A nanobody against a bacterial glyoxalase

An aspartate sits on a helix of a glyoxalase from an Anaerolineae bacterium, a negative charge amid prolines, phenylalanines and other nonpolar side chains. This patch is the site for the nanobody (VHH) examined here. No experiment lies behind what follows: structures and binding outcomes alike are computed predictions.

Target sequence: MFISGVHHIQLTAPPGCEPDARAFYIGLLGLDEIPKPRSLQDRGGVWFRTGNCDLHISPRENDTPPGTNWHVALRVKNAEALRRKLQEAGARIDPAPEIPGWKRFFGYDPFGNKLEFLEIA

Starting nanobody: QVQLQESGGGLVQAGGSLKLSCTASGLTISSYTMGWFRQIARKKREFVASIDRYTGYENYLDSVKGRFIISRDDAKNTLYLQMNSLKPEDTAVYYCAATRGALFVKLAELYDYWGQGTQVTVSS

Structure prediction before any mutation:
Amino acid sequence: MFISGVHHIQLTAPPGCEPDARAFYIGLLGLDEIPKPRSLQDRGGVWFRTGNCDLHISPRENDTPPGTNWHVALRVKNAEALRRKLQEAGARIDPAPEIPGWKRFFGYDPFGNKLEFLEIA
Amino acid sequence: QVQLQESGGGLVQAGGSLKLSCTASGLTISSYTMGWFRQIARKKREFVASIDRYTGYENYLDSVKGRFIISRDDAKNTLYLQMNSLKPEDTAVYYCAATRGALFVKLAELYDYWGQGTQVTVSS
């Protein structure tokens, strides 16, 4: 009753991350950037639209890397084509255990954030 | 003024090893994506290895995987390439390079700073 959905996901990156975030999330993944609210314009970071949920890349105050037990899962239309595109760009790609009916793999953004890319028919 | 200076090249027998060094001044290597490229006369520079600026993730040319190891010493501001099991095909001038970018790290065009190169010659 009180929860109606996930509004957005926030991932972190080092200060000054915005150009590399745009290169990855717009250039390789094809997401659209969305404007931050005026009240947050002085803060670093960049926001993207992922369909039904937004993704925020926010500068972290320290250099603590992302935990290894966390990842965001993104629906994709052609997982194999995206995997090859990311691999050609030099991104880290890890295989994922098989789940019948799912085409999936793990990839990492430039900042070390783990992403699952999955295609379900 | 950024300077990258390679050293450690030379003549070595096939199957041998060499360790290349690249000392940087005017930049802090831990803040850059660092790469090694090589060039045989009159050919394009070929990607050999890189280490990413944010994560330290390593990329290698397929033909050198398992034989070459990129590493760095942040305290000495020095990049290394350990080259093992050398083959005559590895004969080339080896270049150290740096970029602020984090994508397309295998493309020489994306690197902003380059060293002078060091010759590696592998005899059969």

Residues are numbered sequentially along each chain, not by an antibody scheme. In the starting model, Y54 of the binder's CDR2 loop hydrogen-bonds to that aspartate, D20, and rests against target P14, P110 and F111. Binder T55 also meets F111, Y57 lies against target R92, and N59 hydrogen-bonds to the backbone of target G90. From CDR3, A102 touches target P110, L103 covers target A23, F24 and L28, and F104 lies against target L28 and A89, sharing a backbone hydrogen bond with the latter. Each design is made from, and compared with, the best so far, called the incumbent.

The first design combines Y54H, T55D, Y57N and L103Y, and is predicted to bind far worse than the start. Three CDR2 side chains that lay against the target become more polar, while the leucine facing target A23, F24 and L28 becomes a bulky ring. Lost nonpolar contact and crowding are both plausible, but the variant cannot be placed reliably on the target, and no single mutation can be blamed.

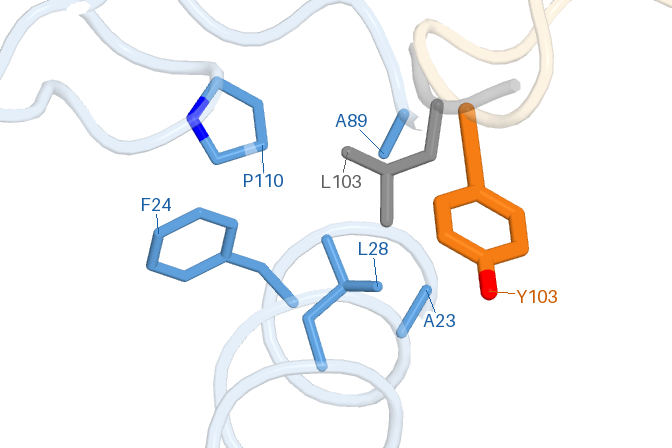
L103Y, overlaid on the earlier pose, with the old side chain in gray, the new one in orange, and target A23, F24, L28, A89 and P110 in blue. Dashes in these pictures mark polar contacts in a single prediction; a bond that most other predictions lack is treated as absent in the text.

A102W with K106H scores far below the starting design. The binder's small A102 sat against target P110, whereas K106 only grazed target Q87 and G90. Tryptophan may need more room than the alanine's position offers, though without a dependable model of the complex this remains a guess.

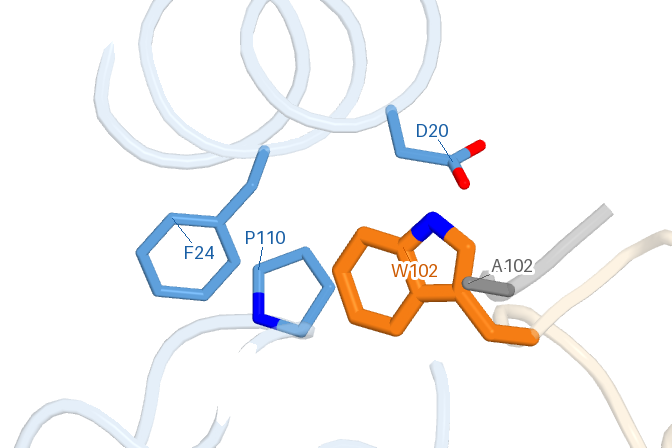
A102W beside target D20, F24 and P110.

With Y54V, R100G, L103Y and F104M together, the nanobody ranks far lower, and its placement is uncertain. Valine cannot reproduce the tyrosine's hydrogen bond to target D20, and both CDR3 side chains that met target L28 change shape. The binder's R100 had only skimmed D20, but glycine there could loosen the loop. The start remains the incumbent.

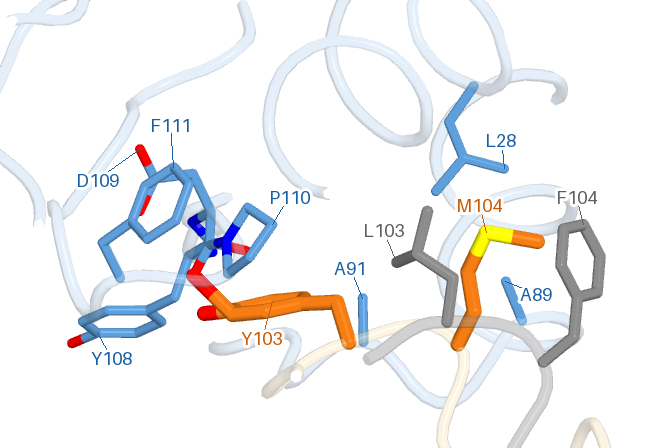
L103Y and F104M among target residues including L28, A89, P110 and F111.

The pair E58T and V105P is predicted to boost binding. Binder position 58 has no lasting contact with the target in either form. At 105, a valine that hardly reached target A89 gives way to a proline resting on target G90. Elsewhere, binder R53 gains a salt bridge to D20, and F104 gains contact with target E88. Proline restricts the backbone and may hold CDR3 in a useful shape, although its effect is not separated from that of E58T. Both mutations are carried forward.

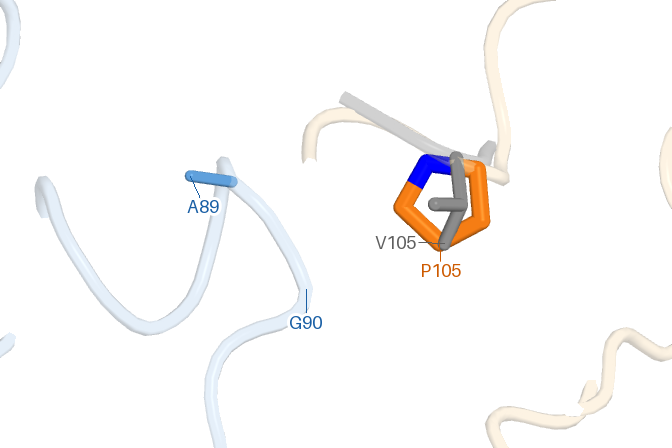
V105P next to target A89 and G90.

R53I, made alone, is predicted to bind far worse than this new incumbent. The arginine paired with target D20, whereas isoleucine has no charge to offer, and the variant finds no convincing position on the target. The likely lesson is that a carboxylate partly covered by a binder benefits from a positive partner.

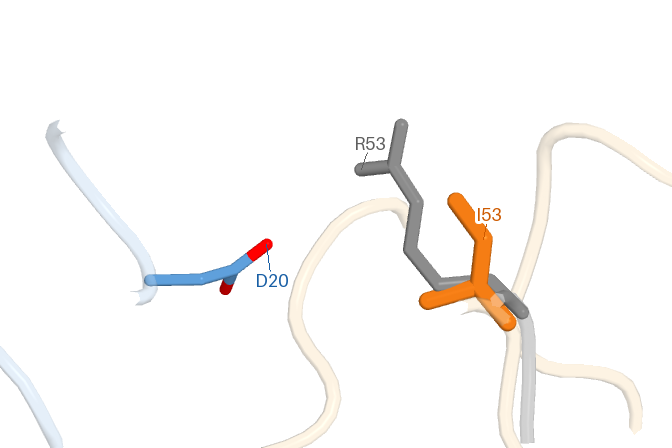
R53I, superimposed on the earlier pose, with target D20.

R53K scores above the incumbent and replaces it. Lysine keeps the salt bridge to target D20, which, taken with the isoleucine result, supports a need for positive charge here. The contacts do not explain why lysine is preferred to arginine.

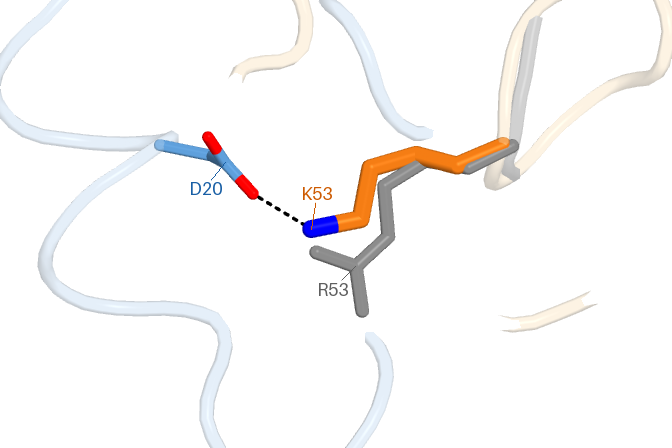
R53K and target D20.

R100H leaves the ranking about level. Arginine and histidine both make only glancing contact with target D20, so a full positive charge seems to matter little at this peripheral position. The mutation is not kept.

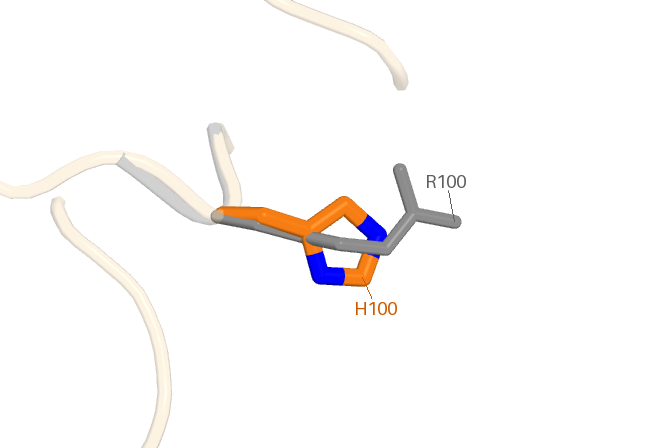
R100H, with no target residue near enough to be drawn.

Y54I is predicted to diminish binding greatly. The tyrosine laid its ring among target P14, P110 and F111 and hydrogen-bonded to D20; with isoleucine, no trustworthy complex emerges. Flat aromatic faces pair well with proline and phenylalanine rings, and a short, branched side chain is apparently a poor substitute despite being hydrophobic.

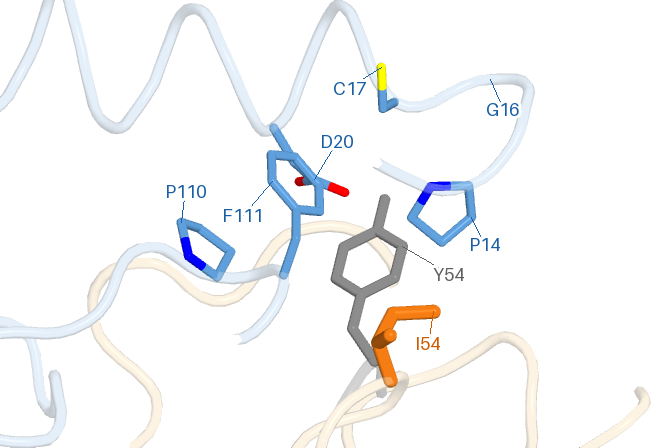
Y54I, laid onto the earlier pose, near target P14, D20, P110 and F111.

A design carrying R100L and L103G ranks far lower than the incumbent. Position 100 stays at the fringe of target D20. Glycine at 103 gives up the leucine's fit against target A23, F24 and L28, leaving only faint contacts. Binder F104 now reaches target A23 but loses E88 and its backbone hydrogen bond with A89, while binder K106 settles against A89 and G90. Since position 100 tolerated histidine, the emptied hydrophobic patch is the likelier cause, though the two mutations are not tested apart.

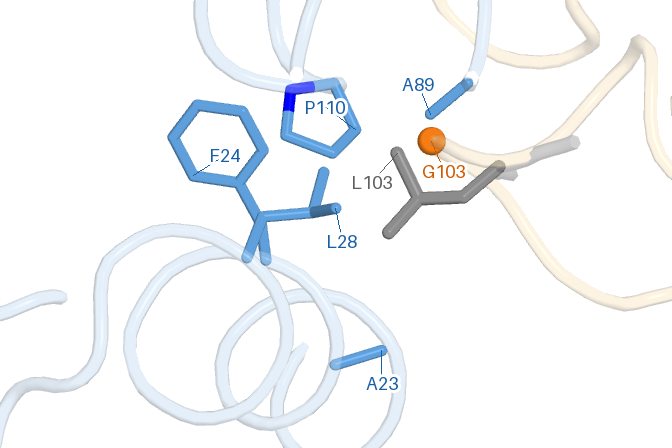
L103G facing target A23, F24, L28, A89 and P110.

The single mutation Y54E scores far below the incumbent. It removes the ring that lay against target P14, P110 and F111, and would bring a negative charge close to D20. Repulsion may add to the cost of the missing ring, but the modelled complex is too uncertain to show it.

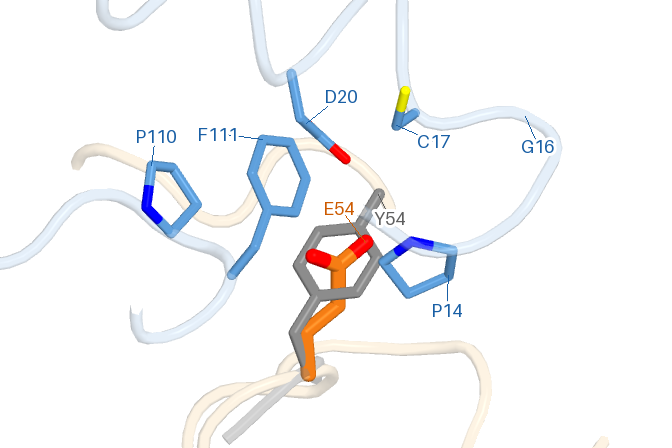
Y54E, overlaid on the earlier pose, with target P14, D20, P110 and F111.

Together, Y54W and N59H are predicted to bind far worse. Tryptophan keeps the tyrosine's target neighbours and even a hydrogen bond to D20. Histidine still touches target G90 but loses the asparagine's hydrogen bond to its backbone. That loss is the visible difference, yet the larger ring at 54 could carry a cost of its own.

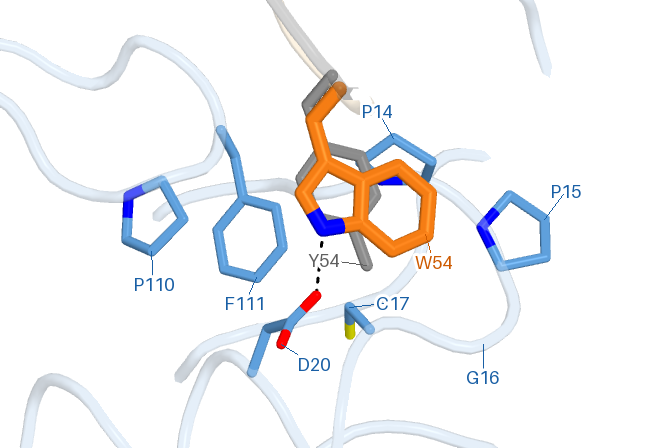
Y54W among target residues including P14, D20, P110 and F111.

The combination of Y54T, T55K, G101P and L103Y ranks far lower, with no reliable bound arrangement. It removes the ring at 54, puts a charge where threonine met target F111, stiffens the backbone where glycine brushed D20, and enlarges the side chain facing A23, F24 and L28. Every design containing L103Y has fared badly, but each also replaced Y54, so the effect of tyrosine at 103 is unresolved.

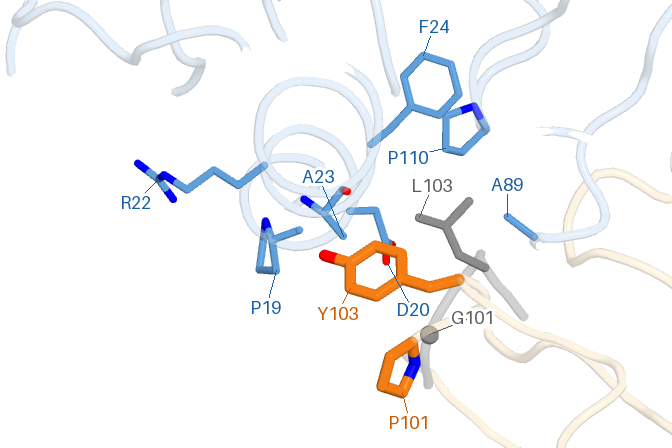
L103Y and G101P, superimposed on the earlier pose, near target D20, A23, F24 and P110.

The set D52N, T58E, G101S and L103V is predicted to bind better. Binder D52 had no steady partner, whereas asparagine hydrogen-bonds to the backbone of target P110, plausibly because its amide can donate a hydrogen bond where a carboxylate cannot. Valine at 103 retains target A23, F24 and L28 and adds D20 and P110. Serine at 101 only brushes D20, as glycine did, and position 58 returns to glutamate, still without lasting contact.

The gain comes despite some losses: binder A102 leaves P110, and F104 gives up both target E88 and its backbone hydrogen bond with A89. The new contacts point to N52 and V103, but the credit belongs to the set, and all four mutations pass into the incumbent.

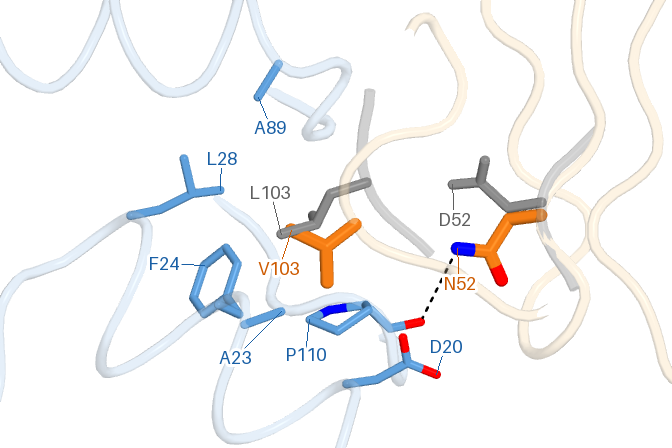
L103V and D52N with target D20, A23, F24, L28, A89 and P110.

Y54F with F104R scores about the same as the incumbent, which stays in place. Phenylalanine at 54 still lies against target P14, D20 and F111, but loses P110 and the hydrogen bond to D20. Arginine at 104 holds on to target L28 and lets go of A89. Unless the two mutations offset each other, the ring at 54 matters more than its hydroxyl, and position 104 has some latitude.

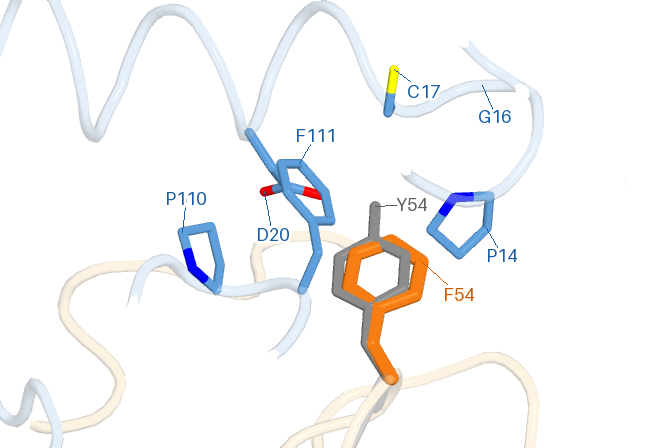
Y54F beside target P14, D20, P110 and F111.

On its own, Y54L is predicted to diminish binding. Of the tyrosine's target partners, leucine keeps only F111, and binder N52 loses its hydrogen bond to the backbone of P110. This suggests that the aromatic ring both fills its own site and helps position the neighbouring part of CDR2.

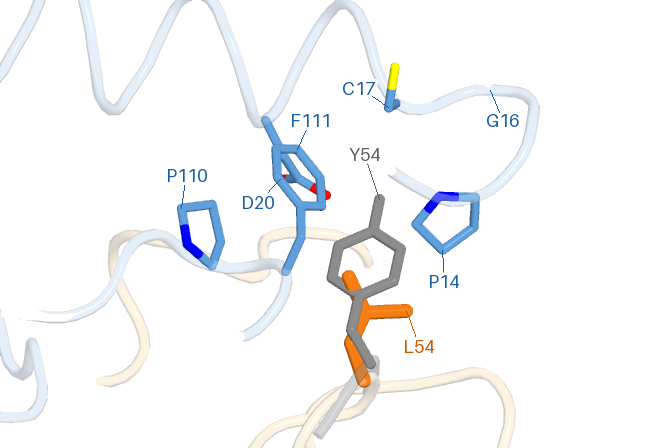
Y54L with target P14, D20, P110 and F111.

The best design overall is the incumbent produced by D52N, T58E, G101S and L103V. It ranks far higher than the start, from which it differs by D52N, R53K, G101S, L103V and V105P. Its interface is predicted with confidence and includes a hydrogen bond from the backbone of binder A102 to target D20.

Final nanobody: QVQLQESGGGLVQAGGSLKLSCTASGLTISSYTMGWFRQIARKKREFVASINKYTGYENYLDSVKGRFIISRDDAKNTLYLQMNSLKPEDTAVYYCAATRSAVFPKLAELYDYWGQGTQVTVSS

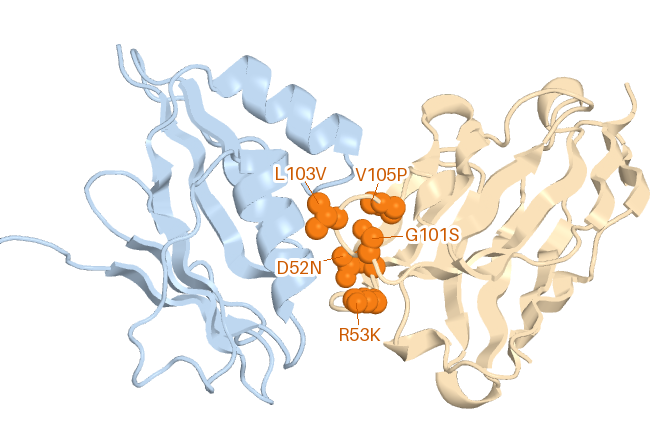
The whole final complex, with the target in pale blue, the binder in pale orange, and side chains that differ from the start as orange spheres.

The predictions favor a binder that gives target D20 polar partners while covering the nonpolar surface around it. In CDR2, this means a positive charge at 53, preferably lysine, and an aromatic ring at 54 against target P14, P110 and F111, with tyrosine the best supported and phenylalanine apparently tolerated. Asparagines at 52 and 59 supply hydrogen bonds to the target backbone. In CDR3, the favored design has a compact aliphatic side chain at 103 against target A23, F24 and L28, a residue at 104 that reaches L28, and proline at 105. The evidence for these CDR3 choices and for the asparagines comes only from combined mutations. The predictions argue most clearly against replacing the charge at 53 with a hydrophobic group or placing an aliphatic or acidic residue at 54, and more tentatively against bulk at 102 or glycine at 103.